Engineer: What surface does this minibinder cover? The target is a bacterial helix-turn-helix transcriptional regulator, and the binder has 88 residues.

Target sequence: MAANPELEKFGKQLRKLRKTRELSQEKLAELTGLHRTYIGGIERGERNVSLVNIVRLAKALSVSPSELLKQIE

Starting binder: SSDDDDEVLATFEAADDSGNDEILEEAAKRRAESGSGESAEKATNAFLLYAMARRAGNEKAKARIRRAVREGKMEGSEVIKILKMILS

Here is the predicted structure of the unmutated complex.
Amino acid sequence: MAANPELEKFGKQLRKLRKTRELSQEKLAELTGLHRTYIGGIERGERNVSLVNIVRLAKALSVSPSELLKQIE
Amino acid sequence: SSDDDDEVLATFEAADDSGNDEILEEAAKRRAESGSGESAEKATNAFLLYAMARRAGNEKAKARIRRAVREGKMEGSEVIKILKMILS
């Protein structure tokens, strides 16, 4: 497991926003068309995320991409 | 750099020379439709981020994207850092 602080910060923020909307990982997967394991890996900071998928996640959570990046310096 | 990287960088130059961001968005669409895997994803990220940087007038972000392409870093954390730079 690579230590990557940006991926870890992004993943924590994604999890926070998902839980605030009371969505399971599986429901978020359904809304975005992504696999649940991919979302789980992102939330744990274990997977890279593409620009397209950042936008899909933001849209599914009804937030701007800036909100997803809030913890990134 | 690879021939693919050179093509990406040339596409950036064409967009800058013409002032036409649609060149970048069309290039991203073609890469996304014609290929899969790491190389196609990196090129797609590069084109879309460069278009965003151009729209923002963010020359610092443009330079970072060009460097990331040359270094093969257009994935994961580098995408996040660049996107934050553009949106800040």
């Amino acid at each position: 497991m690579a230590a990557n602080p940006e991926l870890e910060k992004f993943g924590k923020q994604l999890r926070k926003l998902r839980k605030t909307r009371e969505l399971s990982q599986e429901k978020l997967a359904e809304l975005t068309g992504l696999h649940r394991t991919y979302i789980g890996g992102i939330e744990r900071g274990e997977r890279n995320v593409s620009l397209v998928n950042i936008v899909r996640l933001a849209k599914a959570l009804s937030v701007s991409p800036s909100e997803l990046l809030k913890q990134i310096e | 750099s690879s021939d693919d990287d050179d093509e990406v960088l040339a596409t950036f130059e064409a967009a800058d020379d013409s002032g036409n961001d649609e060149i970048l968005e069309e290039a991203a669409k073609r890469r996304a439709e014609s290929g899969s895997g790491e190389s196609a994803e990196k090129a797609t990220n590069a084109f879309l981020l460069y278009a965003m940087a151009r729209r923002a007038g963010n020359e610092k972000a443009k330079a970072r994207i060009r460097r990331a392409v040359r270094e093969g870093k257009m994935e994961g954390s580098e995408v996040i850092k660049i996107l934050k730079m553009i949106l800040s």

Analyst: It covers a largely hydrophobic patch of helices and loops, including target L7, F10, V49, L51, I54, P65, L69 and I72, alongside polar N4, E6, N48 and S50. All structures and outcomes here are a model's predictions, plausible but not verified by measurement.

Binder helix 3 places L48 and L49 against target L51, N45 hydrogen-bonds to that residue's backbone, and E41 meets target S50. Helix 5 supplies V79, I80, L83 and L87 for nonpolar packing, with hydrogen bonds from S77 and K84.

Engineer: What happens with E to V at position 75 of the binder?

Analyst: That variant scores far below the starting design, which remains the running best. E75 sits in a loop and only grazes target N48, yet with valine the binder has no reliable placement. So faint a contact hardly explains the drop, though the loop may prefer a polar residue.

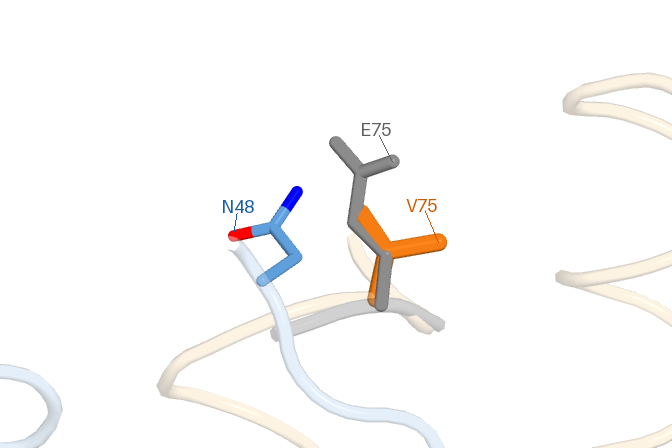
E to V at position 75 beside target N48, with the old side chain gray, the new one orange and target residues blue. In every panel, a dashed line is a polar contact in that particular model; the discussion ignores those that don't recur across predictions.

Engineer: How about G to F at position 76 with I to N at position 80?

Analyst: The pair is predicted to be strongly deleterious. Both lie in helix 5, where G76 brushes target L7, N48 and V49, and I80 nestles among E6, L7, F10, V49 and I72. The model cannot settle on a complex afterward. Phenylalanine may crowd the interface, or asparagine may bury a polar amide among hydrocarbons, but the effects are not separated.

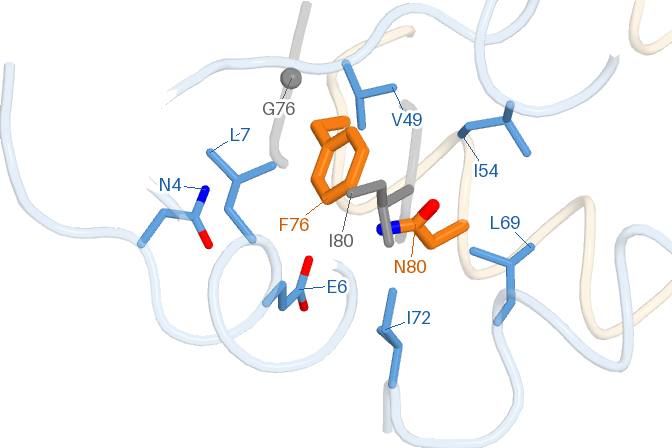
G to F at position 76 and I to N at position 80, with target residues including L7, V49 and I72.

Engineer: And I to W at position 80, alone?

Analyst: It scores below the running best. Isoleucine's contacts around target L7, F10 and I72 give way to an uncertain docking. Tryptophan is also hydrophobic, so the likely difficulty is fitting its broad, rigid rings into the same space.

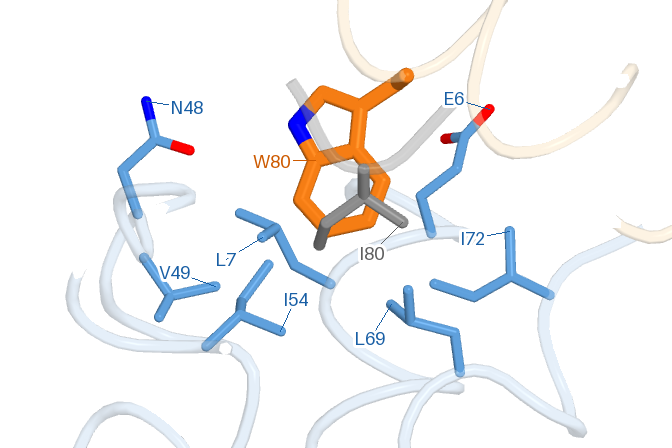
I to W at position 80, with target residues including L7, V49 and I72.

Engineer: What about I to M at position 80 with K to S at position 81?

Analyst: Together they are predicted to be deleterious. I80 fills the hydrophobic patch and K81 lies against target E6, whereas the variant's contacts are unclear. Flexible methionine may fit less snugly, and serine removes a positive charge near an acidic residue. Either could be responsible.

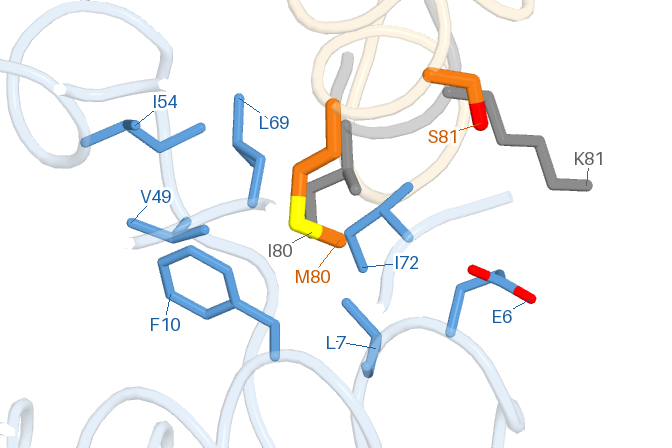
I to M at position 80 and K to S at position 81, with target residues including E6, L7 and F10.

Engineer: What does L to V at position 83 do?

Analyst: It scores far below the running best. From helix 5, L83 reaches target L51, I54 and L69, and no dependable arrangement emerges with valine. Being shorter and less suited to helices, valine plausibly leaves that hydrophobic pocket underfilled.

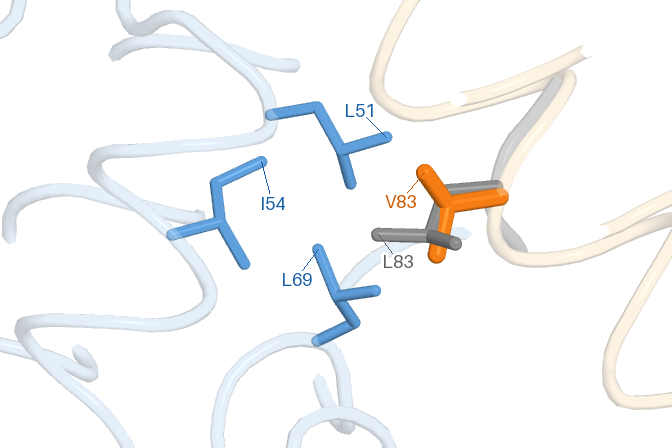
L to V at position 83, with target L51, I54 and L69.

Engineer: And I to V at position 80?

Analyst: The prediction is strongly deleterious. Valine is just one carbon smaller, but the packing against target L7, F10, V49 and I72 is no longer predicted with confidence. Since tryptophan also loses ground, this site seems to select for shape as well as hydrophobicity.

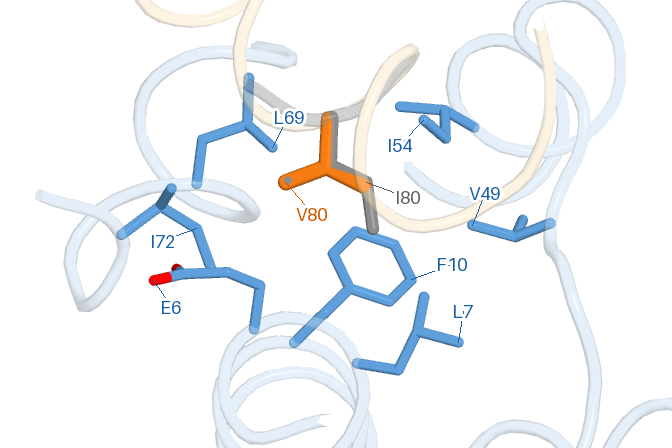
I to V at position 80, with target residues including L7, F10, V49 and I72.

Engineer: How does E to N at position 41 fare with G to H at position 76?

Analyst: This variant scores far below the running best. E41 in helix 3 rests on target S50, and G76 lies close to L7, N48 and V49. With both replaced, the binder's position is unresolved. Asparagine's shorter reach or histidine's bulk might be the cause.

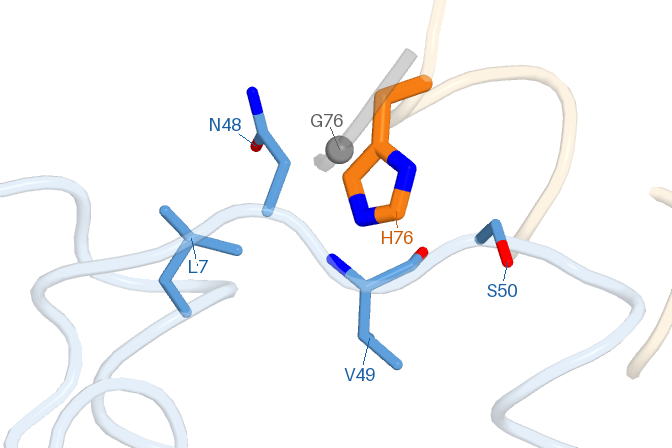
G to H at position 76, with target L7, N48, V49 and S50.

Engineer: What about G to S at position 76 with L to Q at position 83?

Analyst: That combination is predicted to be highly deleterious. No convincing interface replaces the light contacts of G76 and the nonpolar ones of L83. Glutamine's amide probably suits target L51, I54 and L69 poorly, although serine may contribute too.

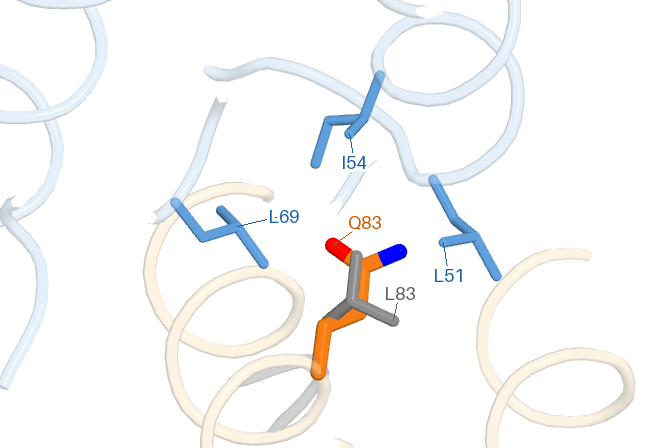
L to Q at position 83, laid onto the earlier design's pose, with target L51, I54 and L69.

Engineer: And K to N at position 81 with L to V at position 87?

Analyst: They put the variant far below the running best. These helix 5 residues originally meet target E6 and P65, respectively, and the new complex is too uncertain to interpret. Both side chains shorten and a charge disappears, so either contact could suffer.

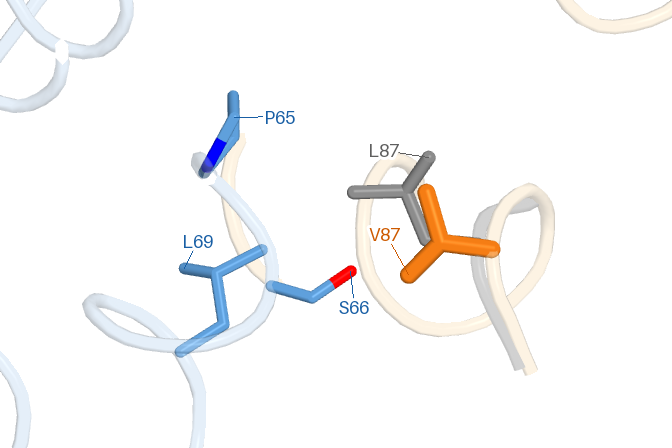
L to V at position 87, superimposed on the earlier design's pose, with target P65, S66 and L69.

Engineer: What comes of K to M at position 84?

Analyst: It is predicted to be strongly deleterious. K84 in helix 5 lies along target L69 and I72 and hydrogen-bonds to their backbones, while the methionine variant finds no clear seat. Methionine keeps a long nonpolar chain but lacks the amino group that donates to carbonyl oxygens, which suggests that lysine's charged tip matters.

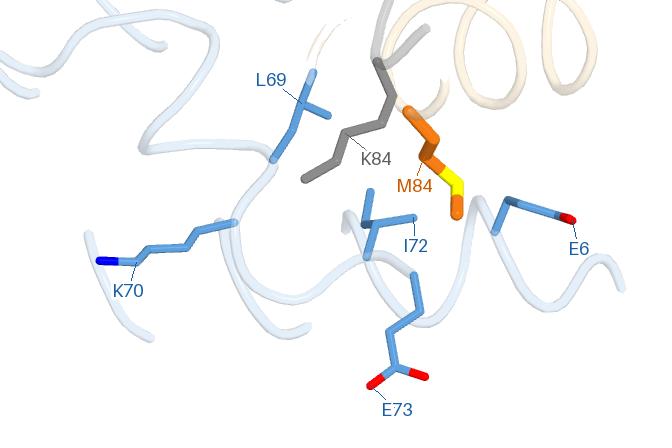
K to M at position 84, with target residues including L69, K70 and I72.

Engineer: How about G to P at position 76?

Analyst: Proline scores far below the running best, still the starting design. Glycine skims target L7, N48 and V49, and the binding mode becomes doubtful without it. Proline adds bulk, restricts the backbone and removes its amide hydrogen, any of which might disturb that close approach.

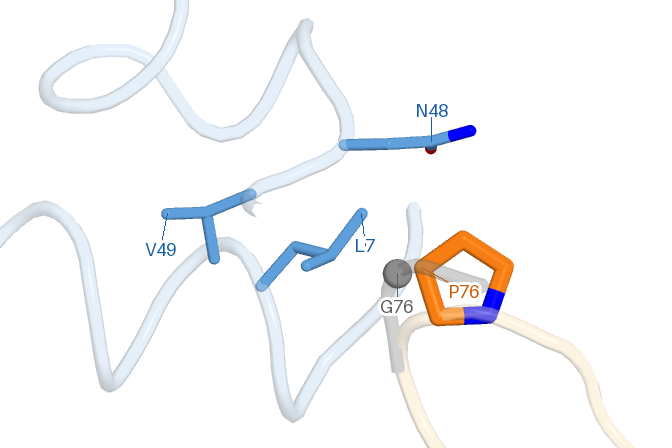
G to P at position 76, with target L7, N48 and V49.

Engineer: And L to Y at position 83?

Analyst: This substitution is predicted to be beneficial, and the variant becomes the running best. Tyrosine keeps leucine's contacts with target L51, I54 and L69 and extends to V55 and P65. Binder M52 also comes to rest against target L51. The pocket apparently rewards fuller coverage by a large ring, consistent with the poor showing of valine.

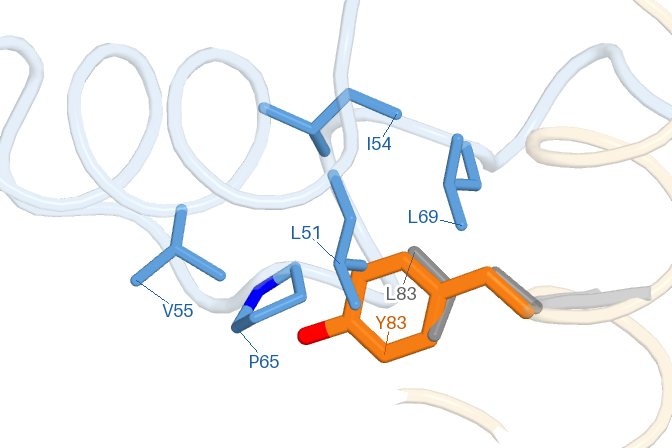
L to Y at position 83, with target L51, I54, V55, P65 and L69.

Engineer: With Y83 in place, what does E to D at position 75 do?

Analyst: It scores above the running best and is carried forward. In the Y83 design, E75 hydrogen-bonds to target N48. Aspartate instead sits against N48, and the backbone of binder G76 gains a hydrogen bond to that residue. The shorter side chain may let the backbone settle closer while keeping the negative charge that valine lacks.

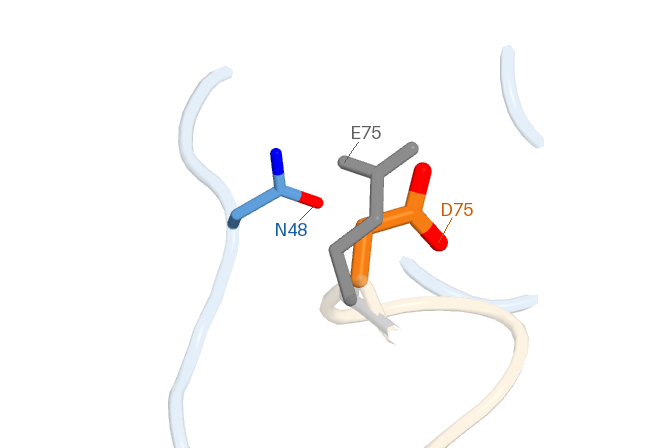
E to D at position 75, with target N48.

Engineer: What about G to L at position 76 with Y to L at position 83?

Analyst: The variant scores far below the running best, so neither substitution stays. Beforehand, the G76 backbone bonds to target N48, and Y83 touches L51, I54, P65 and L69. Afterward, the docking is ambiguous. Returning to leucine presumably surrenders tyrosine's advantage, and a side chain at position 76 may obstruct the approach to N48.

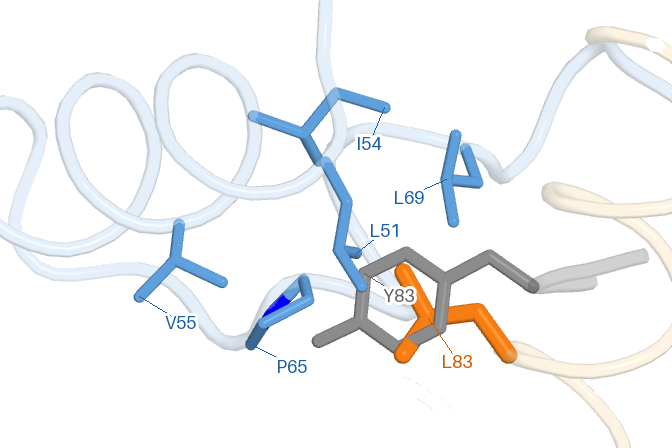
Y to L at position 83, with target L51, I54, V55, P65 and L69.

Engineer: And D to Y at position 75 with L to M at position 87?

Analyst: The predicted effect is strongly deleterious, leaving the running best unchanged. D75 contacts target N48 and L87 contacts P65, but their replacements cannot be placed with any assurance. An aromatic ring may suit the loop poorly, or methionine may cover the proline less well.

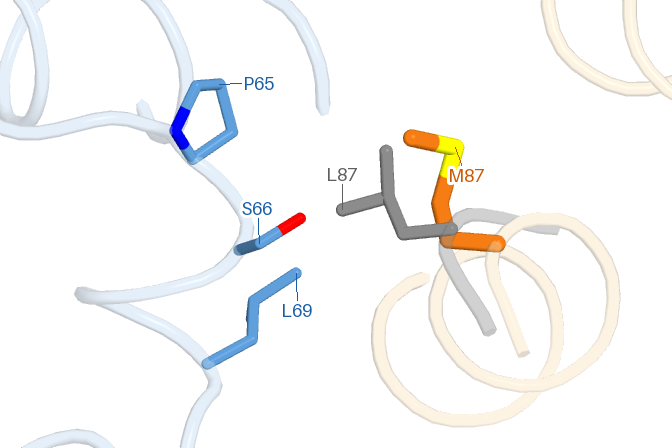
L to M at position 87, with target P65, S66 and L69.

Engineer: How does F to L at position 12 fare with K to E at position 60?

Analyst: The pair scores above the running best, and both are kept. Position 12 is in helix 1 and position 60 in helix 4, and neither consistently touches the target before or after. Binder Y83 regains its contact with target V55. An indirect effect through the binder's fold is possible, but the contacts do not show how, or which substitution matters.

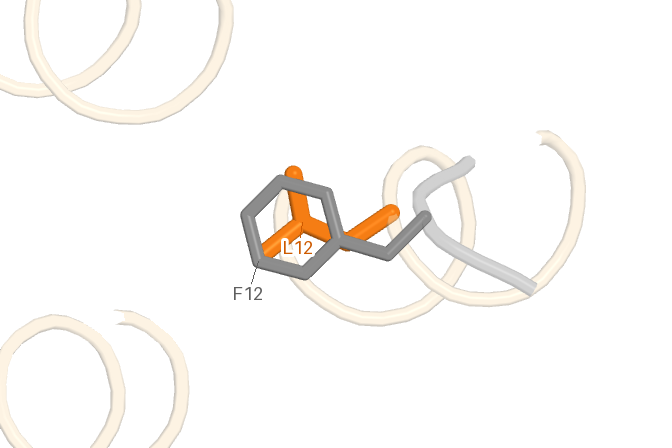
F to L at position 12, with no target residue near enough to be drawn.

Engineer: Which design is best overall?

Analyst: That last variant, which scores far above the start and has a confidently predicted interface. It carries L to Y at position 83, E to D at position 75, F to L at position 12 and K to E at position 60.

Final binder: SSDDDDEVLATLEAADDSGNDEILEEAAKRRAESGSGESAEKATNAFLLYAMARRAGNEEAKARIRRAVREGKMDGSEVIKIYKMILS

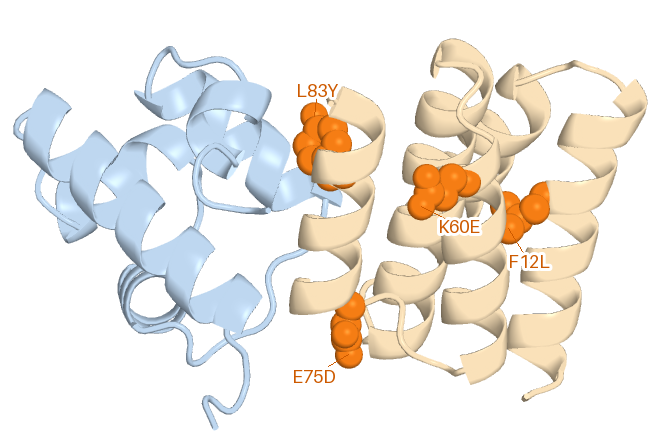
The whole final complex, with the target pale blue, the binder pale orange and side chains that differ from the start as orange spheres.

Engineer: So what does this target want from a binder?

Analyst: The predictions favor a closely fitted hydrophobic face on helix 5: isoleucine at position 80 against target L7, F10, V49 and I72, tyrosine at 83 across L51, I54, V55, P65 and L69, and leucine at 87 on P65. Binder L48, L49, M52 and V79 surround target L51, although no variant probes them.

Around that core, they favor aspartate at position 75 and glycine at 76 beside target N48, and lysine at 84 bonding to the backbone of target L69, K70 and I72. They argue against reshaping I80, putting a small or amide side chain at 83, placing hydrophobic residues at 75, or removing the amino group at 84. Replacing G76 also looks unfavorable, though only proline is examined there alone.